Student: The target is a general stress protein from Bacillus: MNRAESIKIGEKSMTLKNLIELYRLCRSAQHQLYICTKKTMCKIKDLLELEMFRMSNREKECLIVIEGKEAETLIRKAKSIVYQTNVQ

The starting antibody Fv, numbered sequentially along each chain, is: VH: EVQLQQSGPGLVKPSQTLSLTCAISGDSVDGLIIGRNWIRQSPSRGLEWLGRTYYFKRWYNDYAVSVKSRITINPDTSKNQFSLQLNSVTPEDTAVYYCARMAQSLGETYSGGALDVWGQGTMVTVSS VL: QAVVTQPASVSGSPGQSITISCTGTSSNIGAYDYVSWYQQHPGKAPKLIIYEVSKRPSGISYRFSGSKSGNTASLTISGLQAEDEANYYCSSYASGISFGGGTKVTVL

This is the structural model for those sequences.
Amino acid sequence: MNRAESIKIGEKSMTLKNLIELYRLCRSAQHQLYICTKKTMCKIKDLLELEMFRMSNREKECLIVIEGKEAETLIRKAKSIVYQTNVQ
Amino acid sequence: EVQLQQSGPGLVKPSQTLSLTCAISGDSVDGLIIGRNWIRQSPSRGLEWLGRTYYFKRWYNDYAVSVKSRITINPDTSKNQFSLQLNSVTPEDTAVYYCARMAQSLGETYSGGALDVWGQGTMVTVSS
Amino acid sequence: QAVVTQPASVSGSPGQSITISCTGTSSNIGAYDYVSWYQQHPGKAPKLIIYEVSKRPSGISYRFSGSKSGNTASLTISGLQAEDEANYYCSSYASGISFGGGTKVTVL
Repeated sequence: MNRAESIKIGEKSMTLKNLIELYRLCRSAQHQLYICTKKTMCKIKDLLELEMFRMSNREKECLIVIEGKEAETLIRKAKSIVYQTNVQ
Repeated sequence: EVQLQQSGPGLVKPSQTLSLTCAISGDSVDGLIIGRNWIRQSPSRGLEWLGRTYYFKRWYNDYAVSVKSRITINPDTSKNQFSLQLNSVTPEDTAVYYCARMAQSLGETYSGGALDVWGQGTMVTVSS
Repeated sequence: QAVVTQPASVSGSPGQSITISCTGTSSNIGAYDYVSWYQQHPGKAPKLIIYEVSKRPSGISYRFSGSKSGNTASLTISGLQAEDEANYYCSSYASGISFGGGTKVTVL
């Protein structure tokens, strides 16, 4: 019953703060985070891989993917993180 | 511009399999986490979501509980299409069937399961 | 026993505003902003007009607006026009989609 859910994010939303919050959200919920561009699908296993993606990425937009049983719930929270909307 | 074009027979006999196809233009059926959905509509049941398929590393399927035992939704990447098979049909399966796209985002936000592109609809009658 | 409920019909005169309700529960509409609205003219496929409670896709008139309070979402059509005569459906999303029963809008 795993699902995958995604949001598309632009360059303004790809801040280090946002990416760390996304990673911690997924880790605490035992869900897998991926960051997908036209060229790569990067499975984010730890903060080192996140930083390596951030430093090497030149794409103006990417797809954030969360995979797991509660992916729909987590993608809603991820949207709040990257678009600075309130989650109730 | 993404467009969905449906095809398939409009008459199916009870106990047989209903089969419909949705051809996609302007988009790829294996686009990452773009839902490929089937919905039906009848006077007695209104709009009813049947299920979806989508691609991420592998194909995922989610089916409505009401049809889960009888439904299969299959992608065909070579033809850029996806199909509906509904087994063991009865007259209660008589409806207009639609395919629809569930985009992963509309603009800069998550679309929340919105069906932003629909096929033209196919009337399917289940009758002897 | 639809998960979300709508009135069967609503009518108004040209130029007026009408509102269509979509009532769910604290576990769907009350908890989440995953409400969409669709317009359907006779013989046509549904067309997405509102998503995430209040957002309009590109090309949808500003006369269509959406809101939510508690467990009830609302679609408002301002400046009612003849072409607005159609059926309107709300939906809520979780792992699947639940549609309301639809509301027929009549322009008098």

Tutor: Every structure and binding outcome here is a computational prediction, not a measurement.

Student: What does heavy-chain Y60T/Q104S do?

Tutor: Predicted binding is greatly reduced. Y60 in CDR-H2 originally lies against target N2, R3 and A4 and hydrogen-bonds to E67, while Q104 in CDR-H3 only grazes the target. Losing the tyrosine seems the likelier cause, but the candidate has no reliable pose to inspect.

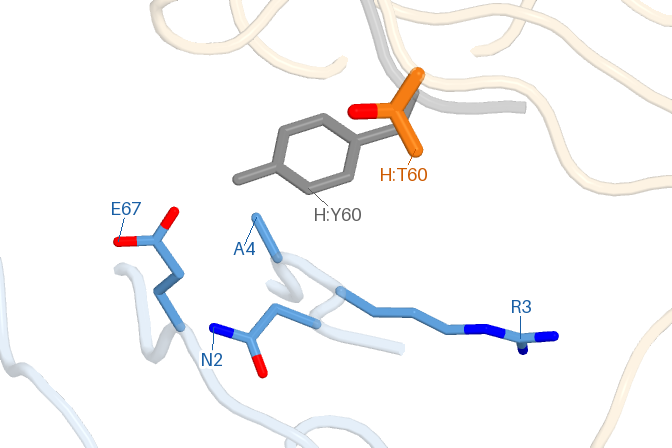
Heavy-chain Y60T near target N2, R3, A4 and E67, with the old side chain gray, the new orange and target residues blue. Each close-up shows one of several predicted models, with close polar atoms joined by dashes; a bond that most other predictions lack is treated as absent in the text.

Student: And heavy-chain L106F with light-chain Y32K?

Tutor: It ranks far higher and becomes the baseline. In CDR-H3, L106 has no steady contact, whereas F106 nestles against target T37, K38, E61, C62 and L63. In CDR-L1, K32 keeps the tyrosine's contact with target R76, despite their like charges, and adds a salt bridge to E72. Both the ring and the charge may contribute.

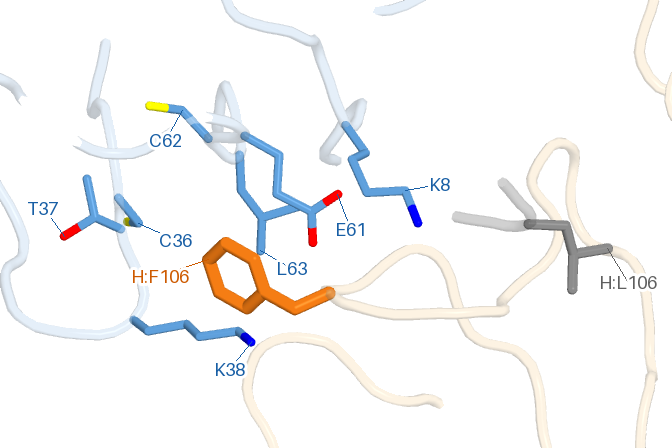
Heavy-chain L106F near target T37, K38 and L63, with the old binder laid onto the new pose.

Student: What about heavy-chain F106K with light-chain K32P?

Tutor: The pair is predicted to be deleterious. Lysine gives up the ring's packing, while proline loses the bridge to target E72 and only brushes R76.

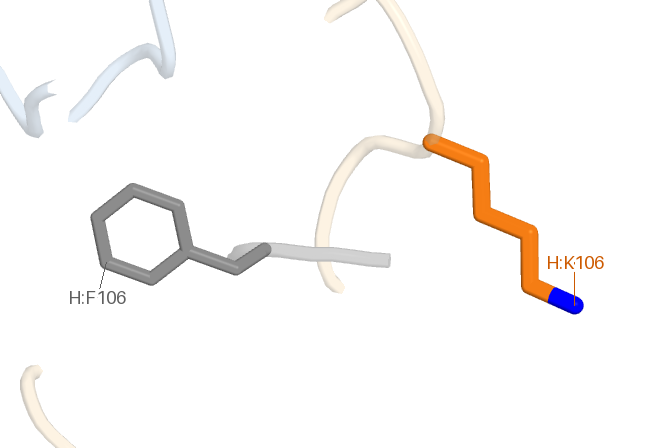
Heavy-chain F106K, with the old binder laid onto the new pose.

Student: How does heavy-chain L32R/Y60N/F106Y fare with light-chain D33P?

Tutor: It ranks far lower. The pose shifts: R32 in CDR-H1 retains target C36 and bonds to T37's backbone, and P33 in CDR-L1 reaches target R76. However, N60 loses the tyrosine's contacts, and Y106 leaves much of the phenylalanine's patch to rest on target K8 and E61. Those losses apparently outweigh the gains.

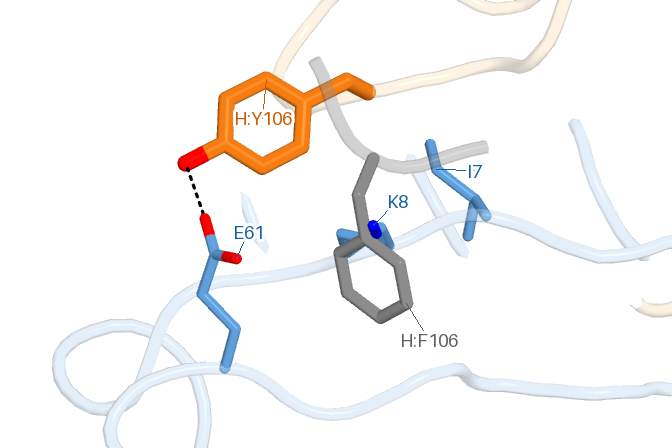
Heavy-chain F106Y near target I7, K8 and E61, with the old binder superimposed.

Student: And heavy-chain F56D with light-chain S95N?

Tutor: This is predicted to destabilize the complex severely, leaving no dependable pose. F56 in CDR-H2 covers target A4, Y34, M41 and V65, a hydrophobic surface that probably suits aspartate poorly. S95 in CDR-L3 has little contact to lose.

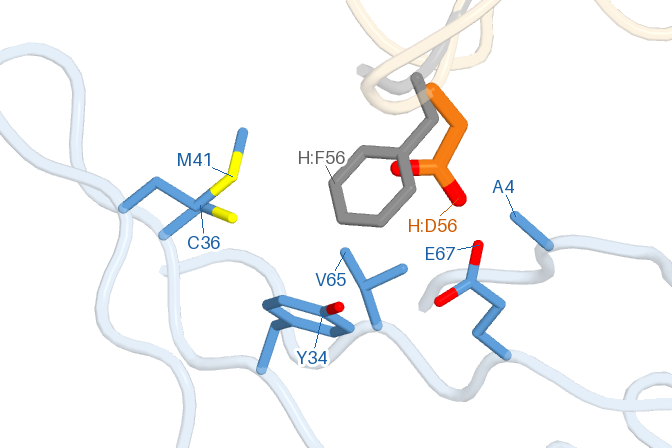
Heavy-chain F56D placed on the earlier pose, near target A4, Y34, M41 and V65.

Student: What happens with heavy-chain S105G/G107N/S111N/G113H?

Tutor: Predicted binding is improved, and these CDR-H3 mutations join the baseline. Positions 105 and 107 lose their backbone hydrogen bonds to target K8, but F106 gains one. From previously idle positions, N111 meets target I7 and H113 hydrogen-bonds to target E5, as heavy-chain Q104 now does too. No single mutation can take the credit.

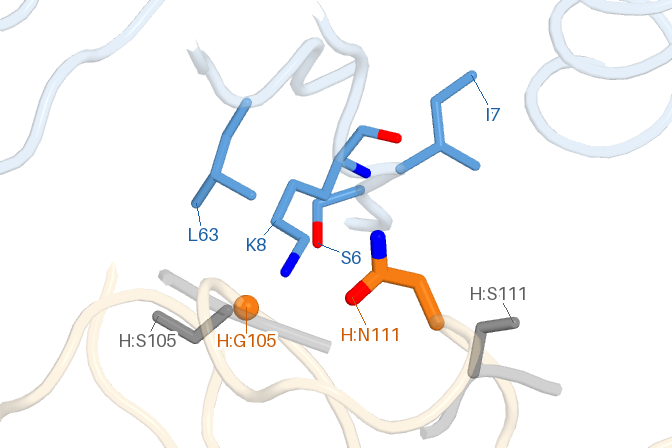
Heavy-chain S105G/S111N near target S6, I7, K8 and L63.

Student: What about heavy-chain F106L with light-chain K32Y?

Tutor: Restoring these starting residues ranks far lower. Leucine still touches target T37, C62 and L63, but loses C36, K38 and the bond to K8. Tyrosine stays against target R76 but cannot form a salt bridge with E72.

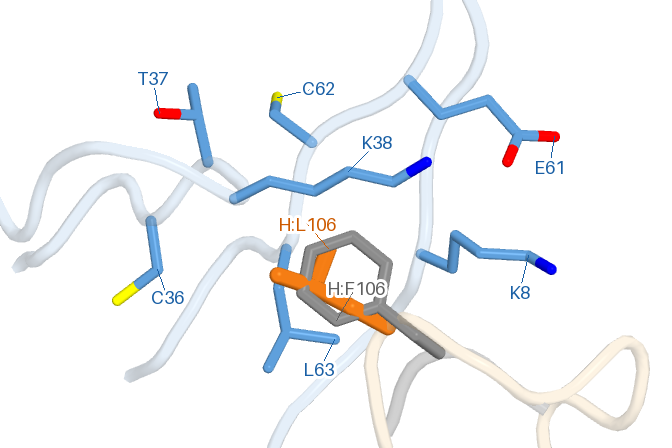
Heavy-chain F106L near target K8, T37, K38 and L63.

Student: And heavy-chain F106Y with light-chain A31H?

Tutor: That candidate is predicted to bind more weakly. Y106 merely skims target K8, suggesting that its hydroxyl fits the phenylalanine's site poorly. CDR-L1 position 31 hardly reaches target R76 with either residue.

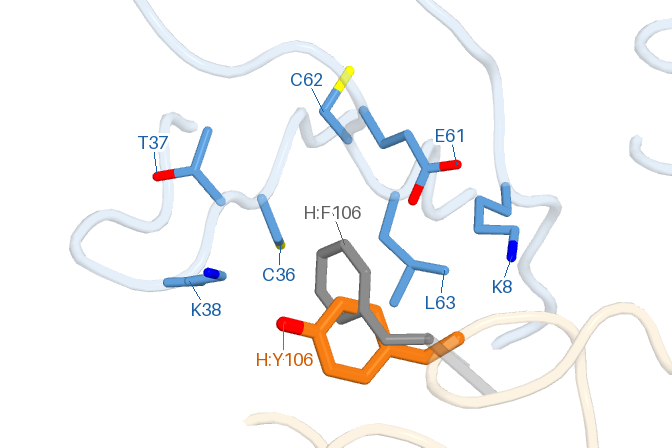
Heavy-chain F106Y near target K8, T37, K38 and L63.

Student: How about heavy-chain L32I/F106L?

Tutor: Predicted binding is reduced. Position 32 trades target C36 for L63, while L106 holds none of the ring's contacts steadily. Hydrophobicity alone seems insufficient at 106, though either mutation could matter.

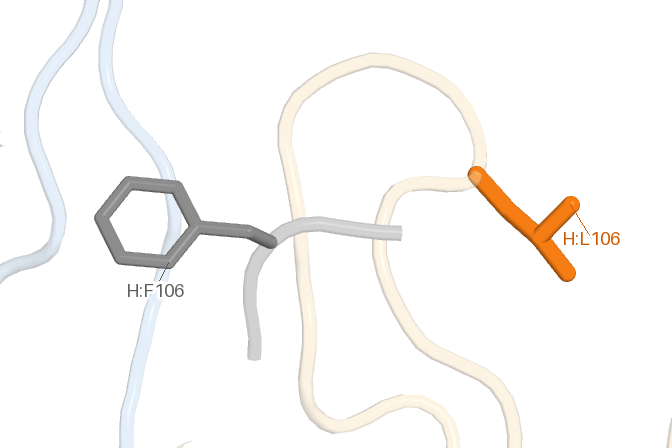
Heavy-chain F106L, with the old binder laid onto the new pose.

Student: What of heavy-chain F56Y/N61I/H113R with light-chain S95W?

Tutor: It is predicted to be strongly deleterious. The mutations alter F56's hydrophobic ring and replace the histidine bonded to target E5, while N61 in CDR-H2 and S95 are marginal contacts. Without a trustworthy pose, the cause stays unresolved.

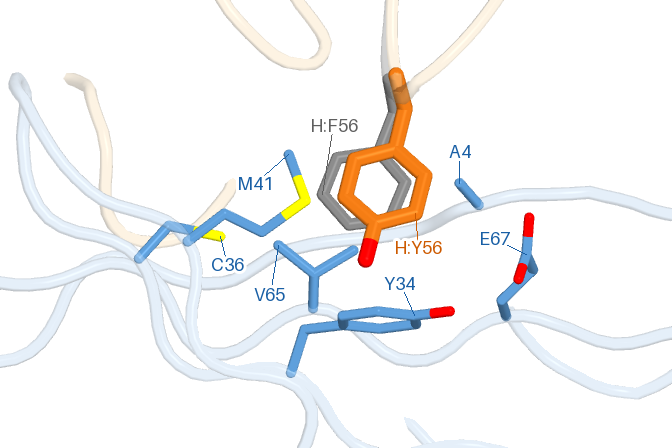
Heavy-chain F56Y placed on the earlier pose, near target Y34, C36, M41 and V65.

Student: And light-chain K32W/S95Q?

Tutor: It ranks lower. Tryptophan keeps target R76 but forfeits the E72 salt bridge, and light-chain Y34 also lets go of E72. Q95's new backbone hydrogen bond to that glutamate apparently does not compensate.

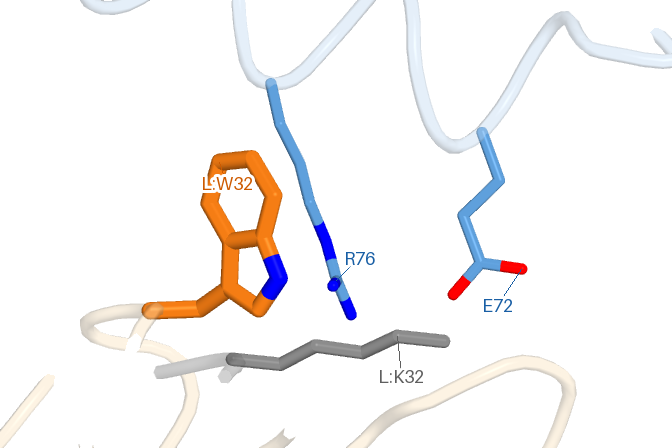
Light-chain K32W near target E72 and R76.

Student: What does heavy-chain Y54F/G105R/E108A/N111T do?

Tutor: Predicted binding is sharply reduced. In CDR-H2, F54 still touches target A4 but lacks the hydroxyl that bonds to its backbone. T111 loses target I7. Positions 105 and 108 have little contact before or after, yet nearby F106 loses target K8 and T37, so the damage may be shared.

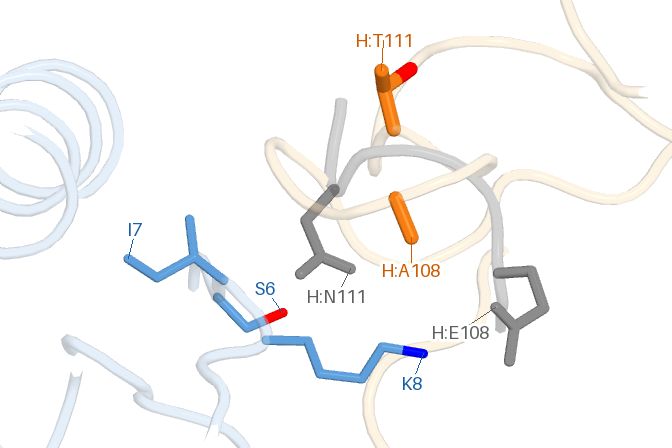
Heavy-chain E108A/N111T near target S6, I7 and K8.

Student: How about heavy-chain Y110D with light-chain A94Q?

Tutor: The pair is predicted to be beneficial and enters the baseline. In CDR-H3, Y110 has no steady contact by now, and D110 just grazes target K79. CDR-L3 position 94 stays disengaged, while heavy-chain N111 exchanges target I7 for a hydrogen bond to S6's backbone. Attraction to K79 might help, but the contacts do not clearly explain the gain.

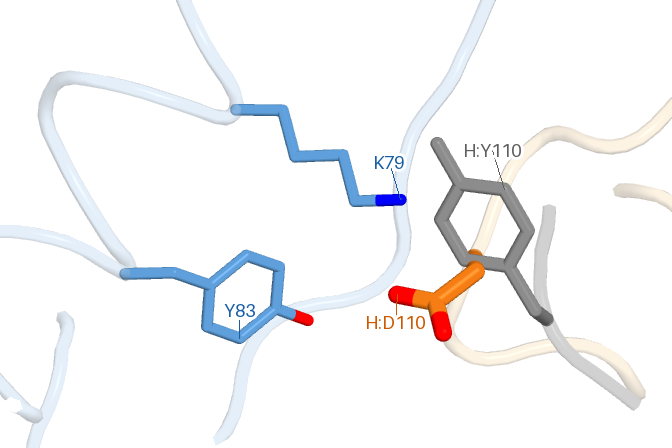
Heavy-chain Y110D near target K79 and Y83.

Student: And heavy-chain Y54E with light-chain Y34D?

Tutor: This candidate is predicted to bind much more weakly. E54 loses the packing and hydrogen bond at target A4, and D34 in CDR-L1 abandons target E72 and R76. Neither acid replaces a ring, and E72 may repel the aspartate.

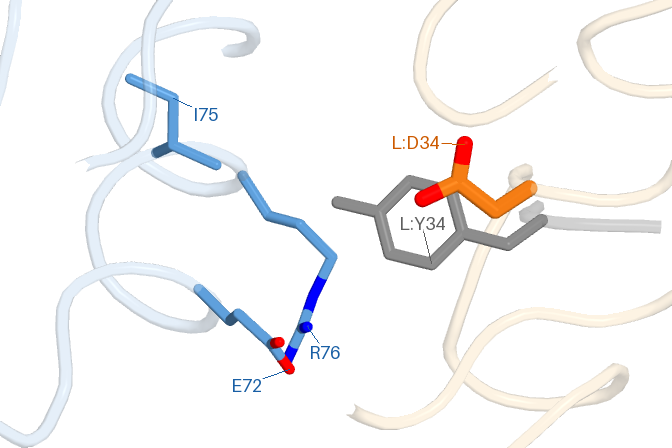
Light-chain Y34D near target E72, I75 and R76.

Student: What about heavy-chain Y54M/Y60D?

Tutor: It ranks lower. The tyrosines' hydrogen bonds to target A4 and E67 disappear, and their packing dwindles to glancing contact with A4 and R3. This suggests that the target's N-terminal stretch suits rings that can also hydrogen-bond.

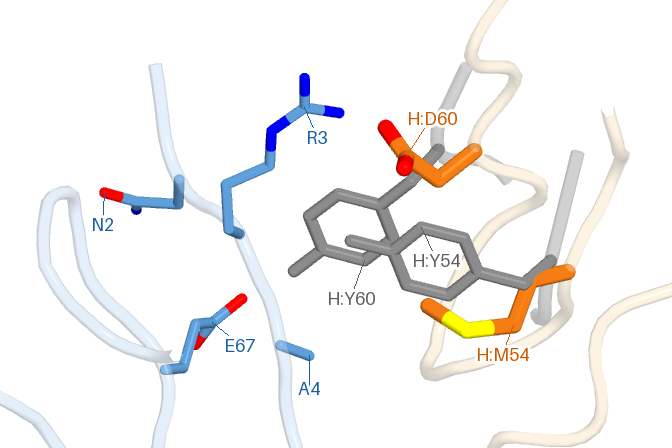
Heavy-chain Y54M/Y60D near target N2, R3, A4 and E67.

Student: And heavy-chain G105V/F106I?

Tutor: It is predicted to destabilize the complex greatly. V105 presses on target K8, which glycine only brushes. I106 moves from the phenylalanine's patch to target I7, I75 and K79, making backbone hydrogen bonds with S6 and K8. Meanwhile, heavy-chain Q104 and N111 lose their hydrogen bonds and light-chain K32 its salt bridge. The branched side chains may reshape the loop unfavorably.

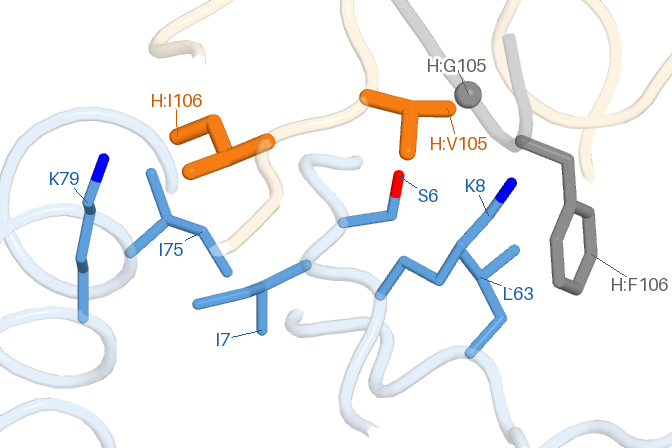
Heavy-chain G105V/F106I near target I7, K8, I75 and K79, with the old binder superimposed.

Student: Which design ranks highest overall?

Tutor: The one carrying heavy-chain S105G/L106F/G107N/Y110D/S111N/G113H and light-chain Y32K/A94Q. It ranks far above the start, with a confidently predicted interface: VH: EVQLQQSGPGLVKPSQTLSLTCAISGDSVDGLIIGRNWIRQSPSRGLEWLGRTYYFKRWYNDYAVSVKSRITINPDTSKNQFSLQLNSVTPEDTAVYYCARMAQGFNETDNGHALDVWGQGTMVTVSS VL: QAVVTQPASVSGSPGQSITISCTGTSSNIGAKDYVSWYQQHPGKAPKLIIYEVSKRPSGISYRFSGSKSGNTASLTISGLQAEDEANYYCSSYQSGISFGGGTKVTVL

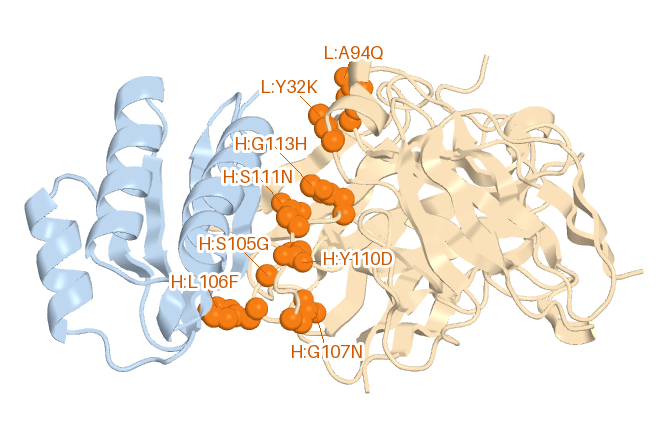
The final complex, with the target pale blue, the binder pale orange and side chains that differ from the start as orange spheres.

Student: So what does this target want from a binder?

Tutor: The predictions favor aromatic packing supported by polar bonds. On the heavy chain, that means phenylalanine at 106 against target T37, K38, C62 and L63, phenylalanine at 56 against target Y34, M41 and V65, and tyrosines at 54 and 60 bonding to target A4 and E67. Aliphatic heavy-chain L32 and I33 extend the packing, and polar Q104, N111 and H113 engage target E5 and S6. Heavy-chain R52, K57 and D62, never varied, form salt bridges with target E5, E67 and R3.

On the light chain, the predictions favor lysine at 32 and tyrosine at 34 beside target E72 and R76, with E52 bridging to target K79.

They disfavor acids or small polar residues in place of these contacting rings, and every alternative tried to phenylalanine at heavy-chain 106, even tyrosine. Because the mutations come in groups, each single-position preference remains an inference.